Sequence changes in a nanobody against a Microcoleus pentapeptide repeat protein

The target is a pentapeptide repeat-containing protein from an unclassified Microcoleus.

Target sequence: MSTLTLASTDLSGSVLIGARISNSNFRKANLTNTNLDGADLRFSDLRDANLSNANLRNANMDGASLDRASMAGTTMSDGRKNQ

Starting nanobody, numbered sequentially: QVQLVESGGGLVQAGGSLRLSCAASGRTFSINAMGWFRQAPGKEREFVAAIIRSSGSTYYADSVKGRFTISRDNAKNTVYLQMNSLKPEDTAVYYCAAGLIFNPTRPEKFYDYWGQGTQVTVSS

All structures and outcomes here are computed, and none rests on a binding measurement.

With R53T in the binder's CDR2, predicted affinity rises above that of the starting design. Neither side chain holds a lasting target contact, so any benefit is probably indirect. Elsewhere, the binder's F29 backbone gains a hydrogen bond to target R20, and binder N32 settles against target A19. This becomes the working design.

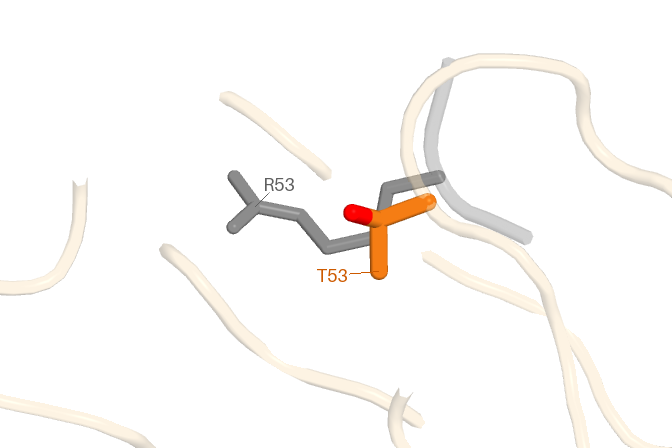
R53T, with no target residue near enough to draw; close-ups show old side chains gray, new ones orange and target residues blue. Here and below, any dashes link polar atoms that lie close in one sampled model; the discussion ignores those that don't recur across predictions.

The model suggests that I52K in CDR2 leaves affinity far lower than before. I52 rests against target V15, whereas the lysine variant cannot be placed reliably. A charged side chain probably suits this nonpolar contact poorly, and I52 stays.

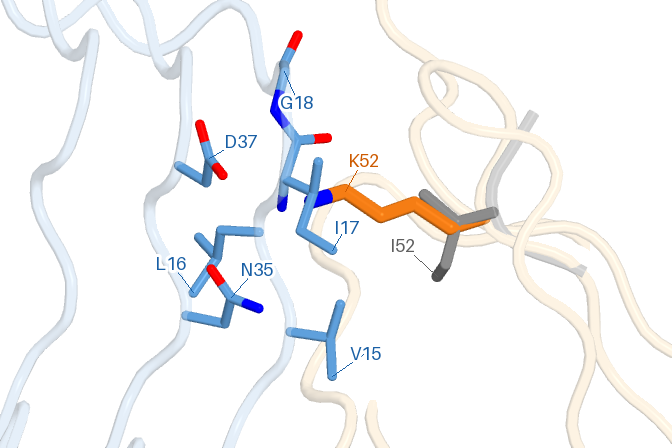
I52K laid onto the earlier pose, with target V15, L16, I17 and G18.

For F29Y/N32V/A33G in CDR1, binding is expected to decrease sharply relative to the working design. Beforehand, the F29 backbone bonds to target R20, N32 hydrogen-bonds to the target's I17 backbone and touches its A19, and A33 has no persistent contact. The variant has no dependable pose, and the loss cannot be assigned to one change.

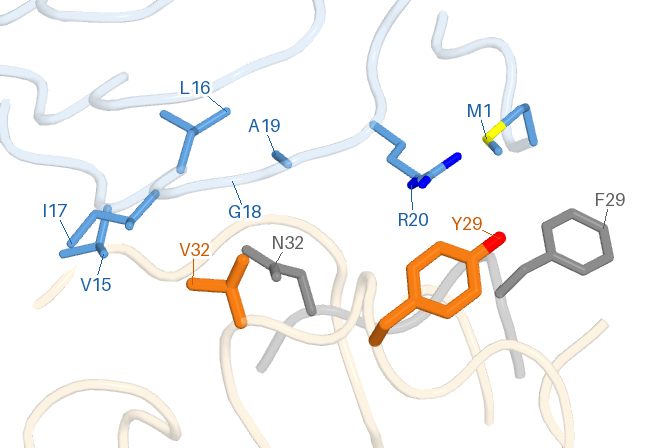
N32V and F29Y, with target M1 and V15 through R20.

Against the working design, F29Y/N32V/D112Q is predicted to give a much poorer binder. Y29 lies against target R20 and hydrogen-bonds to it, while binder position 112 remains uninvolved. V32 meets target V15 and L16, but valine has no amide to keep the bond to the target's I17 backbone. Binder S54 also loses its bond there, and binder P104 leaves target V15. The lost bonds may outweigh the new packing, though no change is isolated.

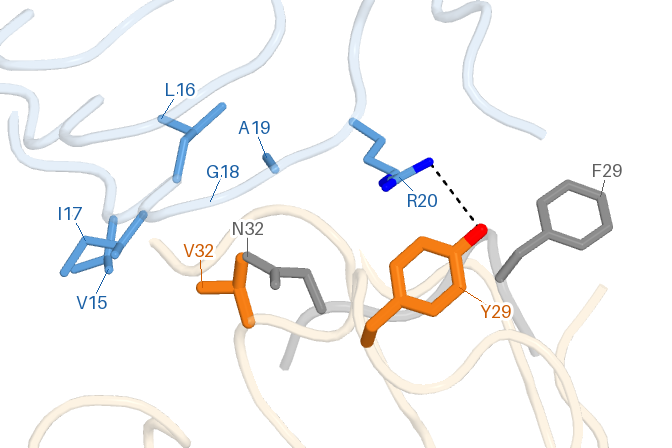
N32V and F29Y, with target V15 through R20.

Upon R106S in CDR3, the complex is predicted to form about as readily. Serine gives up the salt bridge to target D10, and the binder's F29 backbone loses its bond to target R20. The charge pair seems to add little, as is common where water competes for charged groups. The working design keeps R106.

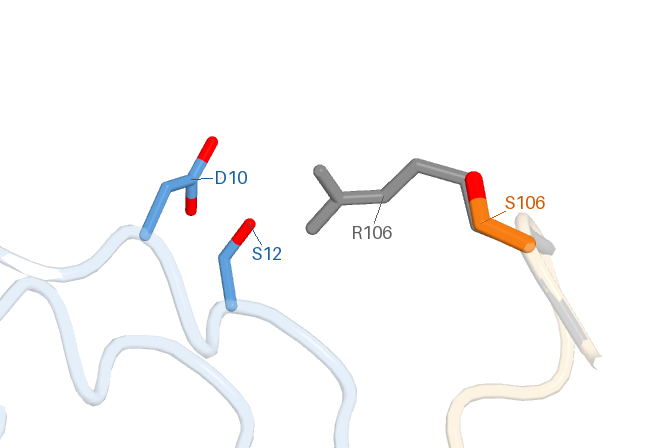
R106S, with target D10 and S12.

When S57G/Y59F/F102Y enters the binder, predicted affinity falls steeply. S57 and Y59 only graze target I17 and V15 respectively, while F102 pairs backbone to backbone with target V15. Tyrosine could in principle keep that bond, but no trustworthy pose emerges, so the contacts leave the loss unexplained.

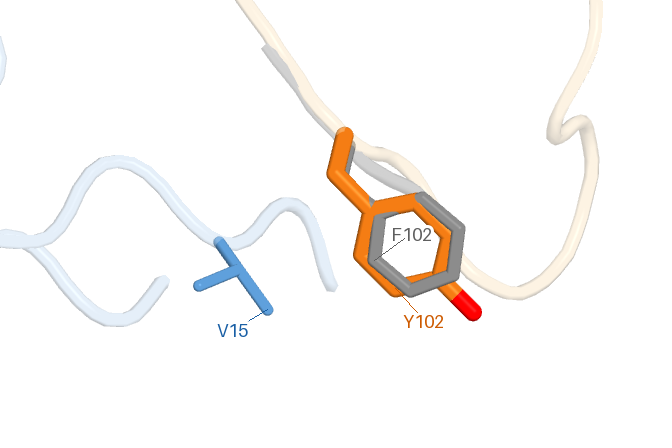
F102Y, with target V15.

The model suggests that L100M in CDR3 leaves affinity higher than before. Leucine touches target I21, and methionine keeps that contact while reaching target L4 and A19. Its longer, flexible, unbranched chain probably fits this nonpolar patch better. Although the binder's F29 backbone loses its bond to target R20, L100M joins R53T in the working design.

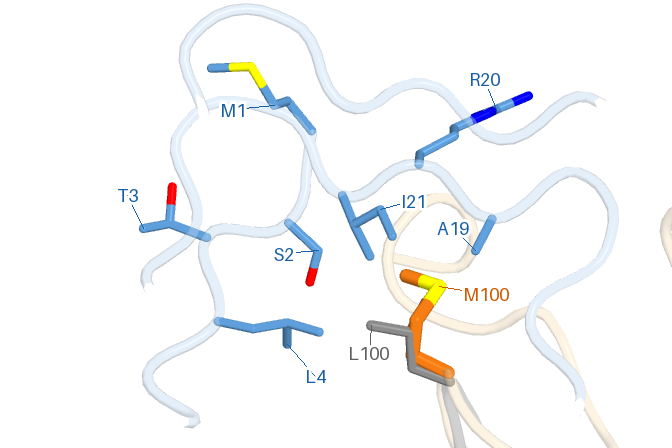
L100M, with target L4, A19, R20 and I21.

With N32S/I101E/R106K, binding is expected to drop far below that of the working design, and the binder's placement becomes uncertain. Previously, N32 and R106 bond to the target backbone at I17 and D10 respectively, and I101 leans on target L16. Serine may be too short, and glutamate may be costly to bury beside leucine, but these effects cannot be separated.

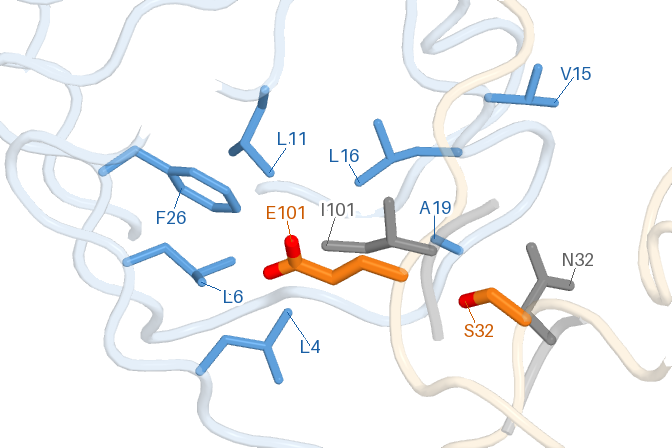
I101E and N32S laid onto the earlier pose, with target L11, V15, L16 and A19.

Against the working design, F29Y/S55G/Y111L is predicted to make a better binder. Y29 keeps the phenylalanine's contact with target M1, and the backbone bond to target R20 returns. G55 gives up a glancing contact with target I17, and neither residue at binder position 111 engages the target. Binder N103 gains packing against target S14, while binder S54 loses its bond to target I17. No single change can be credited, and all three are carried forward.

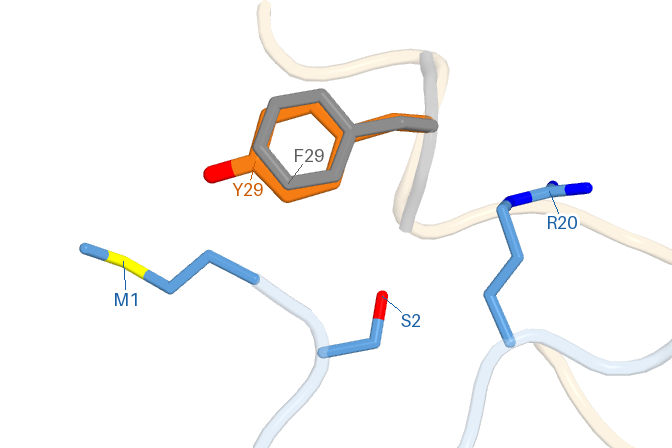
F29Y, with target M1, S2 and R20.

Upon Y29I in CDR1, the modelled complex forms about as readily as before. Isoleucine loses the contact with target M1 but keeps the backbone bond to target R20, which suggests that the ring's packing matters little. The working design retains Y29.

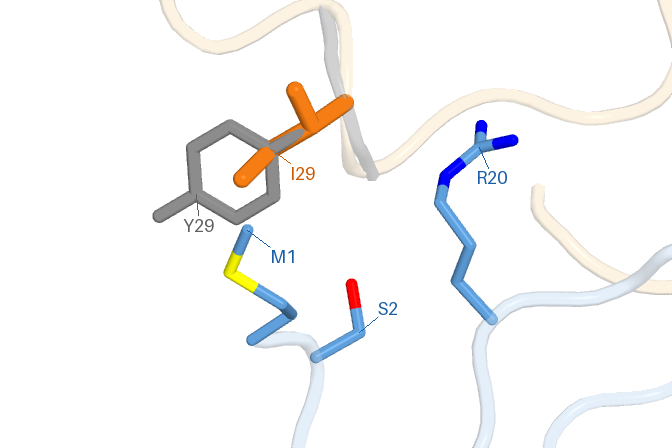
Y29I, with target M1, S2 and R20.

When I31W is put into CDR1, computed affinity falls. The I31 backbone hydrogen-bonds to target R20, whereas W31 makes no stable contact. The bulky indole may shift the loop, which would let a side chain undo a bond made by the main chain.

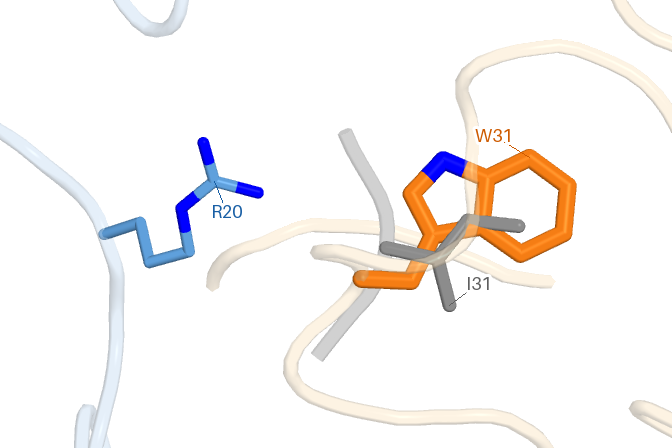
I31W, with target R20.

The model suggests that N32E/S57Y/I101P leaves affinity much lower, with no reliable pose. In the working design, N32 bonds to the target's I17 backbone, S57 brushes that residue, and I101 sits against target L11 and L16. Glutamate lacks asparagine's donor group and proline constrains the loop, so either could contribute, as could the larger tyrosine.

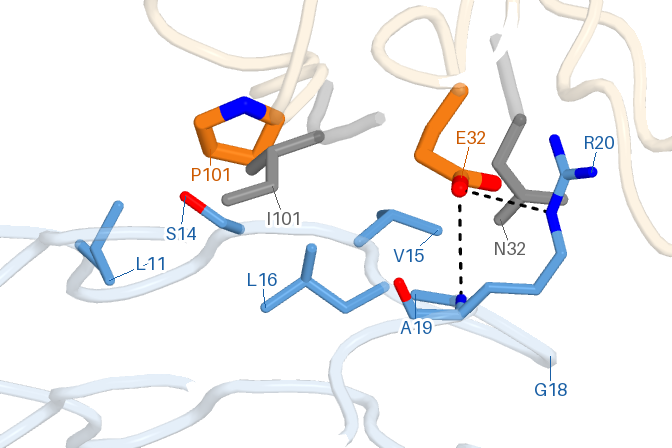
I101P and N32E, with target L11, V15, L16, G18 and A19.

For Y29N, binding is expected to stay roughly level with the working design. Like isoleucine, asparagine lets go of target M1 and preserves the backbone bond to target R20. Aromatic, branched and polar side chains thus appear similarly acceptable here, and Y29 stays.

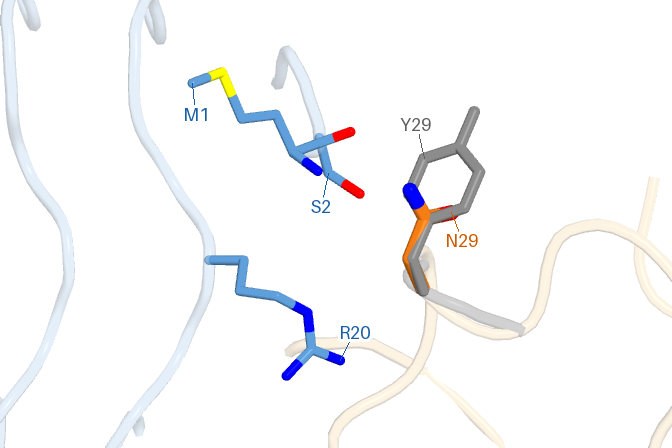
Y29N, with target M1, S2 and R20.

Against the working design, N32K is predicted to yield a far weaker binder. Lysine bonds to the target backbone at G18 instead of I17 and lies along target G18 and A19. Binder S54 loses target G18, and binder M100 loses target L4. The longer chain may displace its neighbors, a cost that the replacement bond apparently does not repay.

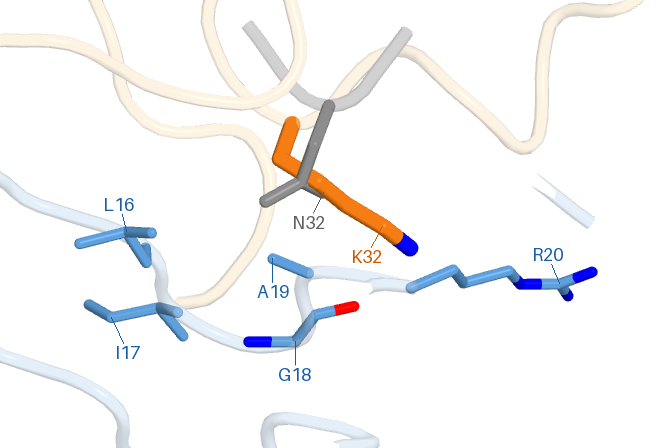
N32K, with target L16 through R20.

Upon P104A in CDR3, the complex is predicted to form less readily. The proline ring rests on target V15, and alanine does not keep that contact. Lost nonpolar packing is a likely cause, perhaps together with a more flexible loop.

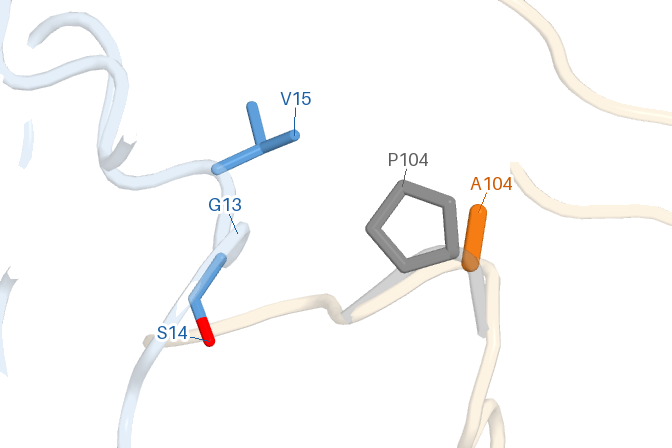
P104A, with target G13, S14 and V15.

With N103Y in CDR3, predicted affinity falls sharply. N103 hydrogen-bonds to the target's S12 backbone and to target S14, against which it also packs. Tyrosine trades these for contact with target L11. Binder F102 and F110 gain packing with target V15 and L6 respectively, while binder P104 loses its hold on V15. Added nonpolar contact seems a poor substitute for a small amide matched to these serines.

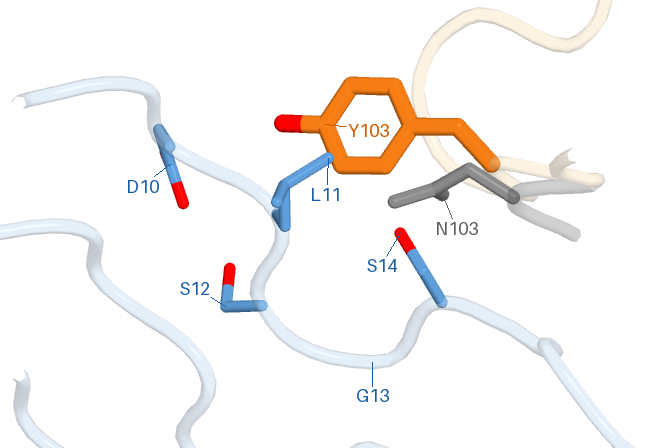
N103Y, with target D10 through S14.

The model suggests that N32F leaves affinity far lower than before. The ring covers target G18, A19 and R20 but cannot hydrogen-bond to the target's I17 backbone. Binder Y29, S54 and M100 lose contact with target M1, G18 and A19 respectively. Together with N32K, this points to a need for both asparagine's compact size and its bond.

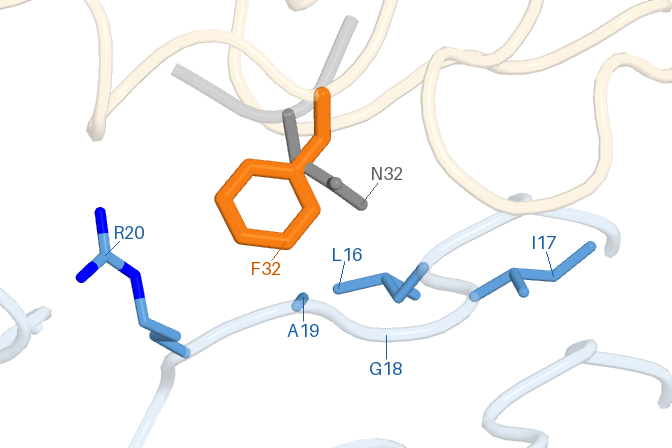
N32F, with target L16 through R20.

Once S30I/I52Y/S57R is introduced, binding is expected to decrease greatly relative to the working design. I30 and R57 lose the serines' faint contacts with target S2 and I17. Y52 spreads from target V15 across L16 and I17 and bonds to the I17 backbone, while binder N32 loses its own bond there. Binder Y29 and S54 also lose packing. Tyrosine may crowd out N32, although it is not tested alone.

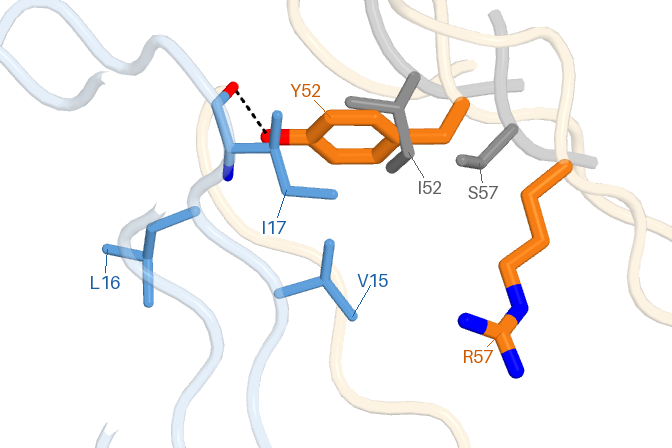
I52Y and S57R, with target V15, L16 and I17.

Against the working design, the reversion M100L is predicted to leave a poorer binder. Methionine here touches target L4, A19 and R20, whereas leucine reaches only L4. Binder Y29 and S54 also part from target M1 and G18. This supports the earlier inference that methionine's reach is useful, and M100 stays.

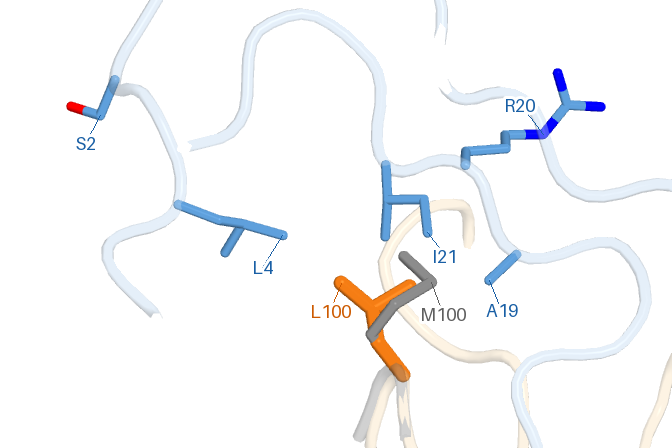
M100L, with target L4, A19, R20 and I21.

The best design overall carries F29Y/R53T/S55G/L100M/Y111L. It is predicted to bind far better than the starting nanobody, and its interface is modelled with confidence.

Final sequence: QVQLVESGGGLVQAGGSLRLSCAASGRTYSINAMGWFRQAPGKEREFVAAIITSGGSTYYADSVKGRFTISRDNAKNTVYLQMNSLKPEDTAVYYCAAGMIFNPTRPEKFLDYWGQGTQVTVSS

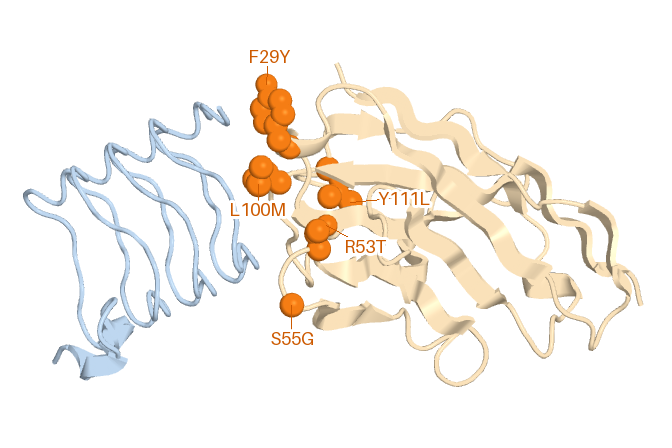
The final complex, with the target pale blue, the binder pale orange and side chains that differ from the start as orange spheres.

The predictions favor a binder that meets the target's N-terminal loops with compact hydrogen-bonding groups and well-fitted nonpolar side chains. Asparagine is preferred at binder position 32, facing the target's I17 backbone, and at 103, facing target S12 and S14. The binder's main chain adds bonds from Y29 and I31 to target R20 and from F102 to target V15. Methionine suits binder position 100, spanning target L4, A19 and R20. Binder I52 and P104 cover target V15, while binder I101 meets target L11 and L16 and binder F110 meets target T9 and L11.

The predictions also favor threonine over arginine at binder position 53, and tolerate several side chains at 29 and serine at 106. They argue against lysine at 52, tryptophan at 31, alanine at 104, and replacing either asparagine with a larger residue, even one that makes new contacts.